# Tuning a nanobody against a bacterial globin

The surface this nanobody covers is mostly helical, with loops along its margins, and it mixes aromatic rings and methionines with arginines and glutamines. It belongs to a globin from the Terrabacteria group.

Target sequence: MEQTLYDQVGGEPFFEKLVAAFYVAIEQDELLRPMYPEDLEDSKRTMVLFLSQYWGGPTTYMQERGHPRLRMRHAPFRITKMARDHWMIAMSSALESVRSELTVDQFEEMTAYFEMAAHQMRNV

Starting nanobody: QVQLQESGGGLVQAGGSLRLSCKASGITLRFADTTWYRQAPGKERELVALILPNGSTNTVDSVKGRFTISRDNVQNTVYLEMNNLKPEDTAVYYCNADRPLLGLEYWGQGTQVTVSS

All structures and binding effects here come from computation, not from laboratory measurement. Residues are numbered sequentially along each chain, not by an antibody scheme. Substitutions are always in the nanobody, and each mutant is built on the reference, the best design up to that point.

1. With the starting design as the reference, Gly26→Gln leaves predicted affinity about level. This CDR1 position only grazes target Asn123, and glutamine merely brushes that residue and Arg122. It seems too peripheral to matter much, and glycine stays.

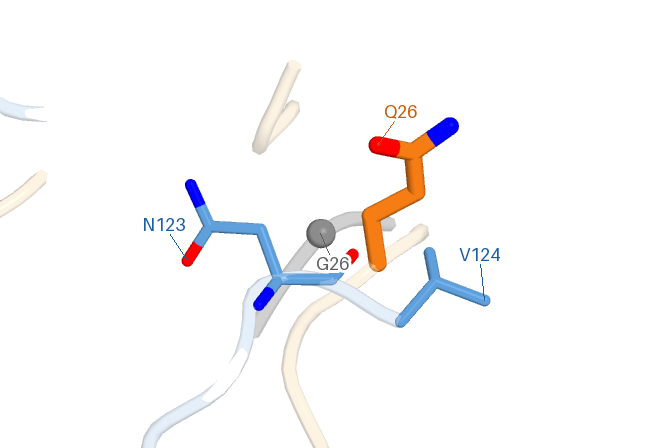
Gly26→Gln near target Asn123 and Val124, with the old side chain gray, the new one orange and target residues blue. These views use one predicted model apiece and draw its polar contacts as dashes; the text goes by what most predictions agree on, which may be fewer bonds.

2. Relative to the reference, Asp33→Phe/Gly103→Asp weakens the modelled association. Asp33 in CDR1 hydrogen-bonds to target Tyr61 and forms a salt bridge with Arg65, while Gly103 in CDR3 has no lasting contact. The mutant cannot be placed reliably. Phenylalanine can make neither polar bond, a plausible cause, but the two substitutions are not separated.

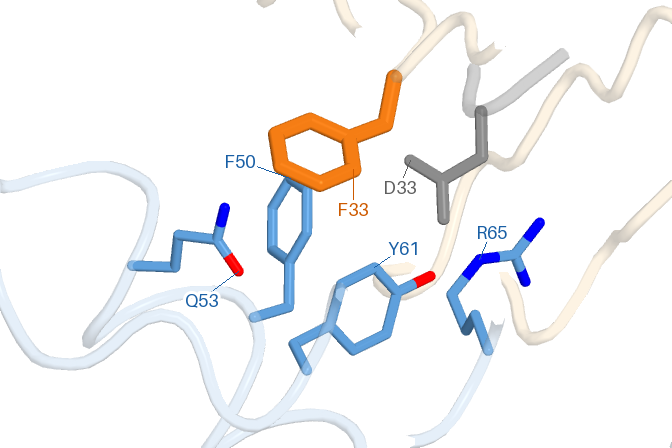
Asp33→Phe with target Phe50, Gln53, Tyr61 and Arg65.

3. Pro100→Val is predicted to enhance affinity. Proline in CDR3 rests against target Phe50 and Tyr61, and valine keeps only Phe50. Elsewhere, the nanobody's Asp33 gains packing against target Arg65, while its Glu105 loses packing against Arg71. These contacts do not explain the gain, though removing proline's ring may let the loop settle differently. Val100 enters the reference.

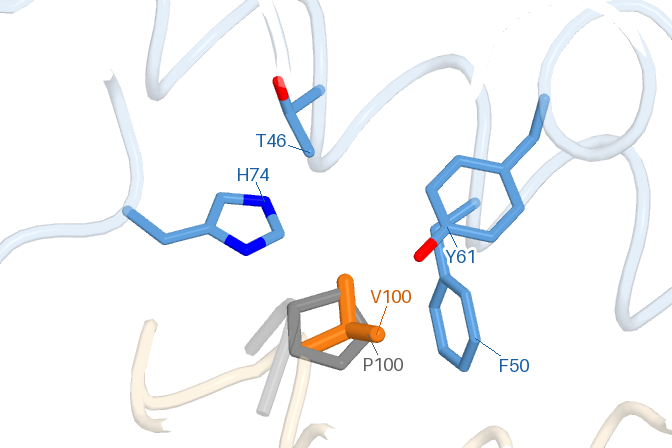
Pro100→Val with target Thr46, Phe50, Tyr61 and His74.

4. Set against this new reference, Leu52→Ile underperforms in the prediction. The CDR2 leucine lies against target Gln53, Tyr61 and Met62, whereas the isoleucine mutant yields no trustworthy binding position. The residues are isomers, so shape is the likely issue: isoleucine branches closer to the backbone.

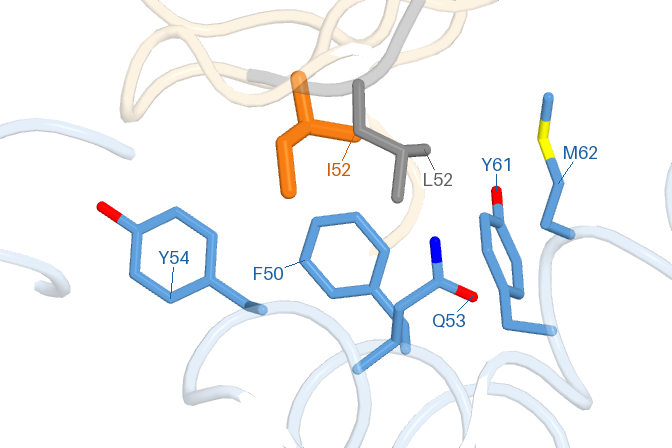
Leu52→Ile with target Gln53, Tyr61 and Met62.

5. The Leu50→Tyr mutant is expected to bind less strongly. Leu50, also in CDR2, sits against target Met62 and Arg65. With tyrosine the placement of the nanobody becomes uncertain, perhaps because a rigid ring is too bulky here.

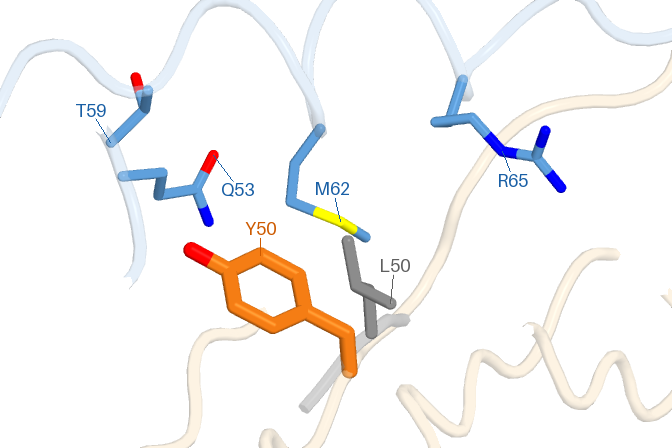
Leu50→Tyr with target Gln53, Thr59, Met62 and Arg65.

6. Taking the reference as baseline, Gly26→Pro/Pro53→Val lowers predicted affinity. Gly26 only skims target Val124, while Pro53 in CDR2 lies on the rings of Phe50 and Tyr54. No dependable complex emerges. Adding one proline and removing another could disturb either loop, so neither substitution can be singled out.

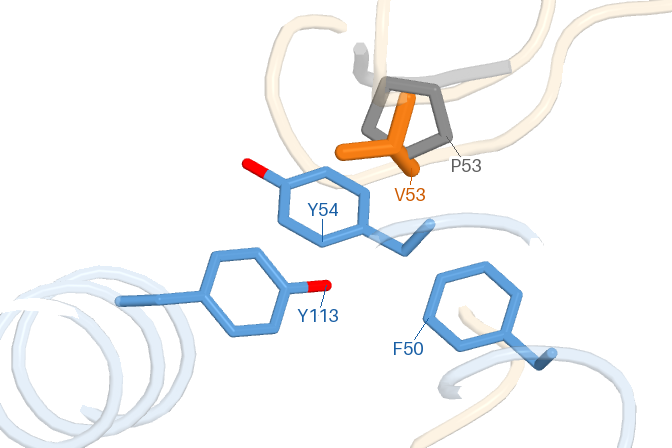
Pro53→Val with target Phe50, Tyr54 and Tyr113.

7. Relative to the reference, Leu102→Phe strengthens the computed association. The CDR3 leucine touches target Ile79, Trp87 and Met121. Phenylalanine keeps Trp87 and Met121 and adds a hydrogen bond from its backbone to His74, while the nanobody's Arg99 gains one to the backbone of target Gln120. A broad ring may suit this hydrophobic patch, or may simply reposition the loop. Phe102 is carried forward.

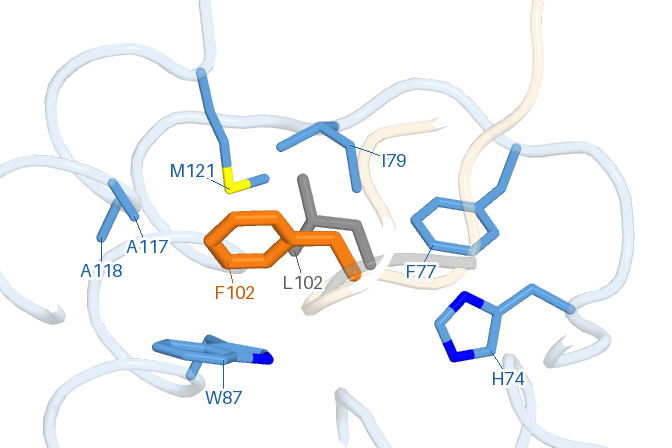
Leu102→Phe with target His74, Ile79, Trp87 and Met121.

8. Asn54→Asp/Gly103→Leu is predicted to enhance affinity by a large margin. Both original residues make only glancing contact. Now Asp54 in CDR2 lies against target Tyr54, and Leu103 in CDR3 reaches Tyr36 in a target loop. The nanobody's Ser56 also gains a hydrogen bond to target Gln53, although its framework loses contacts with Arg65. Firmer contact at separate sites may explain the gain, but the credit cannot be divided. Both substitutions join the reference.

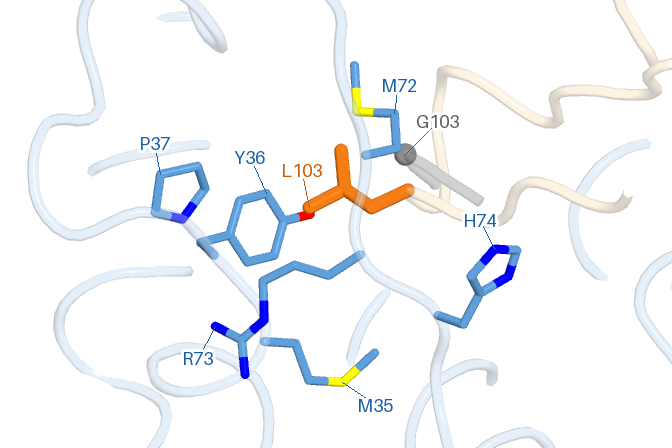
Gly103→Leu with target Met35, Tyr36, Pro37 and His74.

9. Measured against that reference in the model, Arg30→Trp falls short. Both side chains at this CDR1 position just brush target Met116, so the large ring finds no real surface to cover. The contacts offer no clear reason for the decline.

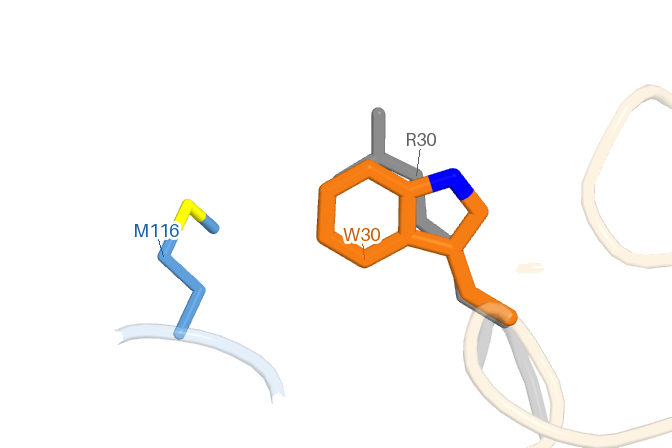
Arg30→Trp beside target Met116.

10. The Asp98→Glu mutant is expected to bind about as strongly as the reference. Aspartate in CDR3 forms a salt bridge with target Arg65, and the longer glutamate also reaches Arg71 and Arg73. Exposed salt bridges must compete with water, which may be why the additions bring no clear benefit. Asp98 stays.

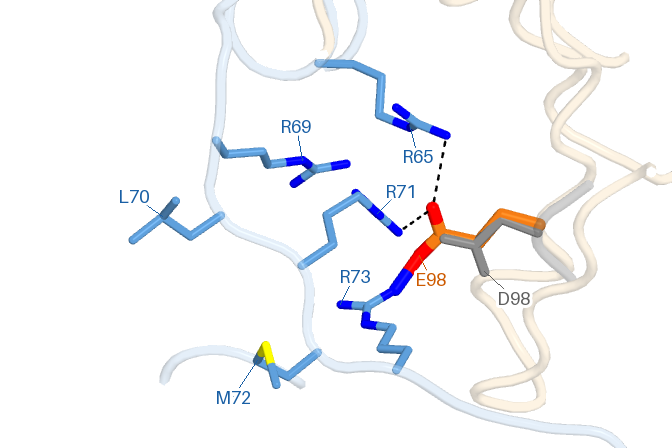
Asp98→Glu with target Arg65, Arg71 and Arg73.

11. From the same baseline, Val100→Gln lowers predicted affinity. Valine here only lightly touches target Thr46, Phe50 and Tyr61. Glutamine presses against them, but the neighboring nanobody residue Leu101 loses target Leu51. A longer, polar side chain may add contact at the price of unseating its neighbor.

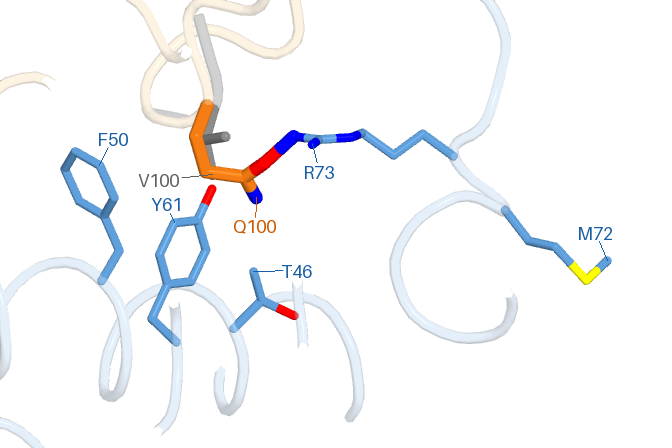
Val100→Gln with target Thr46, Phe50 and Tyr61.

12. Relative to the reference, Arg99→Leu strengthens the modelled association. The CDR3 arginine hydrogen-bonds to the backbone of target Ala117, whereas leucine leans on Met121. The nanobody's Thr28 also gains a backbone hydrogen bond to target Gln120, and its Val100 settles against Phe50. A nonpolar side chain probably suits the methionine's surroundings better than a charge does. Leu99 is kept.

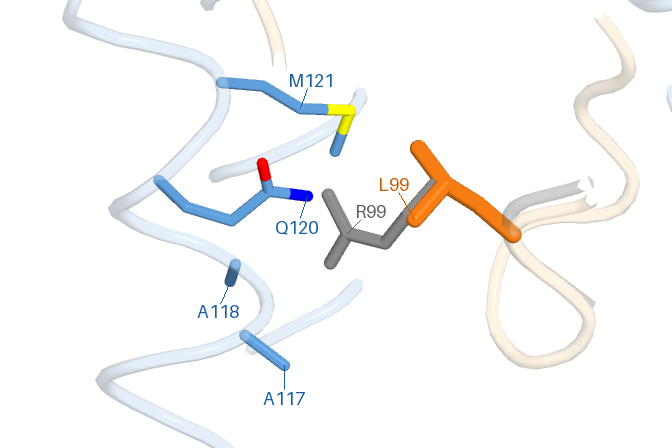
Arg99→Leu with target Ala117, Ala118, Gln120 and Met121.

13. Ile27→Val/Phe102→Tyr is predicted to reduce affinity. Ile27 in CDR1 grazes target Gln120 and Met121, and the shorter valine makes no stable contact. Tyr102 retains phenylalanine's partners, target Trp87, Ala117, Ala118 and Met121, and adds a hydrogen bond to the Ala118 backbone. Burying a hydroxyl may cost more than that bond returns, but the valine could equally be responsible.

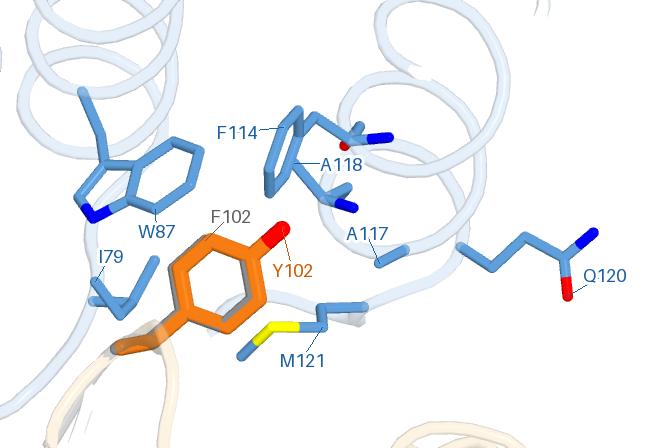
Phe102→Tyr with target Trp87, Ala117, Ala118 and Met121.

14. In the computed comparison, Phe31→Glu trails the reference by a wide margin. The CDR1 ring covers target Tyr113, Met116, Ala117 and Gln120 along one helix. Glutamate hardly engages them, and the nanobody's Thr28 loses its backbone bond to Gln120. This largely nonpolar stretch appears to need a hydrophobic cover that a carboxylate cannot provide.

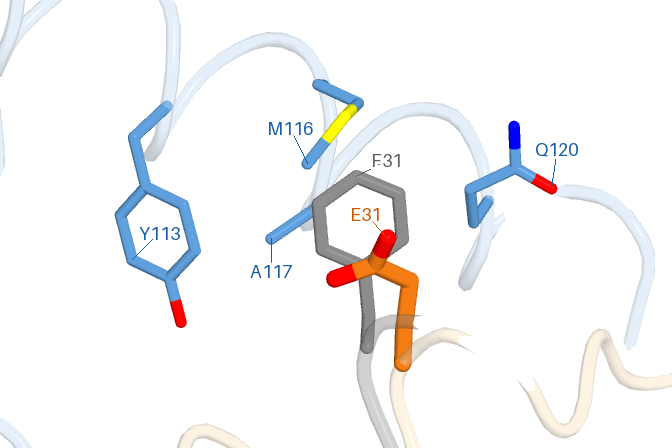
Phe31→Glu with target Tyr113, Met116, Ala117 and Gln120.

15. The Asp54→Leu mutant is expected to bind much less strongly. In the current reference, aspartate lies against target Tyr54 and also hydrogen-bonds to Gln53. Leucine keeps the packing but cannot make that bond. The nanobody's Ser56 loses Gln53 too, and its Leu99 loses target Met121. The polar link seems to help hold the wider interface in register.

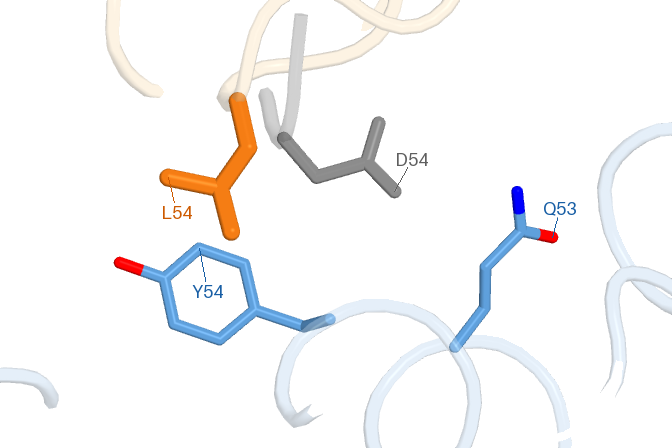
Asp54→Leu with target Gln53 and Tyr54.

16. With the reference as baseline, Asp54→Trp lowers predicted affinity. Tryptophan spreads over target Phe50, Gln53, Tyr54 and Tyr61, yet the hydrogen bonds to Gln53 from nanobody positions 54 and 56 again disappear. The broader packing may explain why the drop is smaller than with leucine, but it does not appear to replace the polar link.

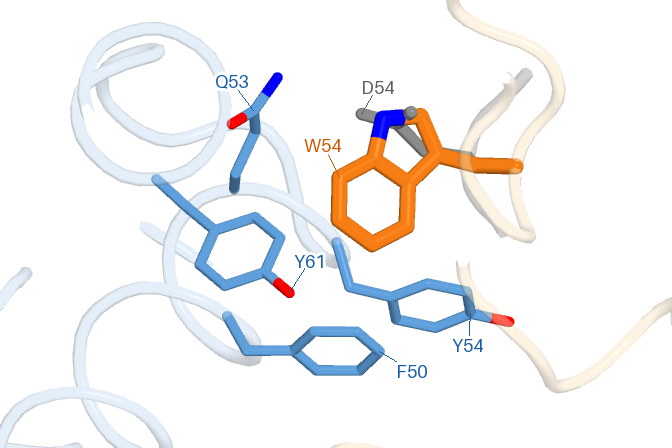
Asp54→Trp with target Phe50, Gln53, Tyr54 and Tyr61.

17. Relative to the reference, Val100→Leu/Leu101→Tyr greatly weakens the modelled association. Position 100 trades target Phe50 for Thr46. Leu101 in CDR3 nestles among target Met47, Phe50, Leu51, Trp87, Tyr113 and Phe114, with a backbone hydrogen bond to Trp87. Tyrosine picks up Ala117 but loses that bond along with Leu51, Tyr113 and Phe114. The pocket may fit leucine too closely to admit a ring, though either substitution could contribute.

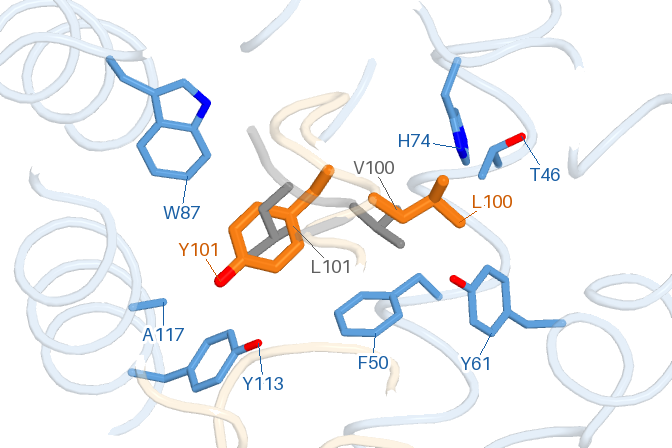
Val100→Leu/Leu101→Tyr with target Thr46, Phe50, Trp87 and Tyr113.

18. Phe102→Leu is predicted to roughly preserve affinity. Leucine keeps target Trp87, Ala118 and Met121 and exchanges Ala117 for Gln120. Phenylalanine's advantage in mutant 7 therefore seems to depend on context, as both neighboring stretches of CDR3 have since changed, at positions 99 and 103. Phe102 stays.

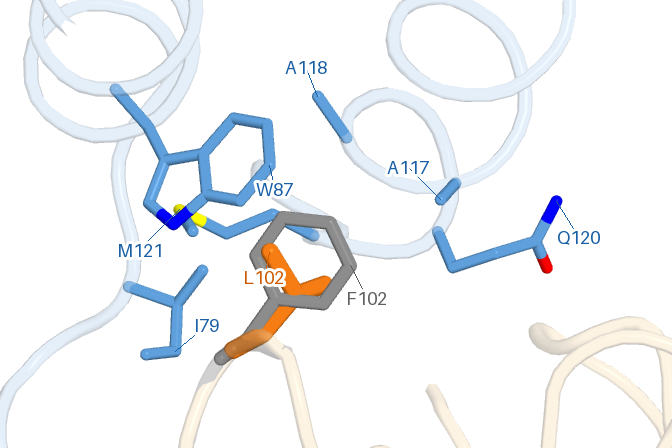
Phe102→Leu with target Trp87, Ala118, Gln120 and Met121.

The best design overall is mutant 12, carrying Asn54→Asp/Arg99→Leu/Pro100→Val/Leu102→Phe/Gly103→Leu. It is predicted to bind far more strongly than the starting nanobody, and its interface is modelled with confidence.

Final nanobody: QVQLQESGGGLVQAGGSLRLSCKASGITLRFADTTWYRQAPGKERELVALILPDGSTNTVDSVKGRFTISRDNVQNTVYLEMNNLKPEDTAVYYCNADLVLFLLEYWGQGTQVTVSS

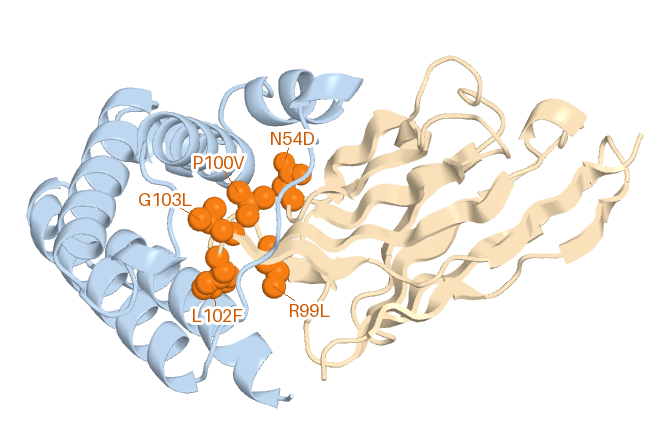
The whole final complex, with the target pale blue, the nanobody pale orange and side chains that differ from the start as orange spheres.

## What this target wants from a binder

The predictions favor a hydrophobic CDR3. Leu101 occupies the pocket lined by target Met47, Phe50, Leu51, Trp87, Tyr113 and Phe114. Around it, they favor leucine at 99 against target Met121, a compact valine at 100 against Phe50, and phenylalanine or leucine at 102 against Trp87. Leu103 reaches target Tyr36, although its benefit is seen only together with Asp54.

In the other loops, they favor keeping Phe31 over the target helix bearing Met116 and Ala117, and Leu50 and Leu52 against target Met62. Polar groups belong where they have partners: Asp54 and Ser56 at target Gln53, probably Asp33 at Tyr61 and Arg65, and either acidic residue at 98 near the target's arginines.

The models argue against glutamate at 31, leucine or tryptophan at 54, glutamine at 100, tryptophan at 30, tyrosine at 50 and isoleucine at 52. Enlarging 100 and 101 together also fares badly. Extra contacts alone are a poor guide here: the predictions favor side chains that fit while leaving their neighbors' interactions intact.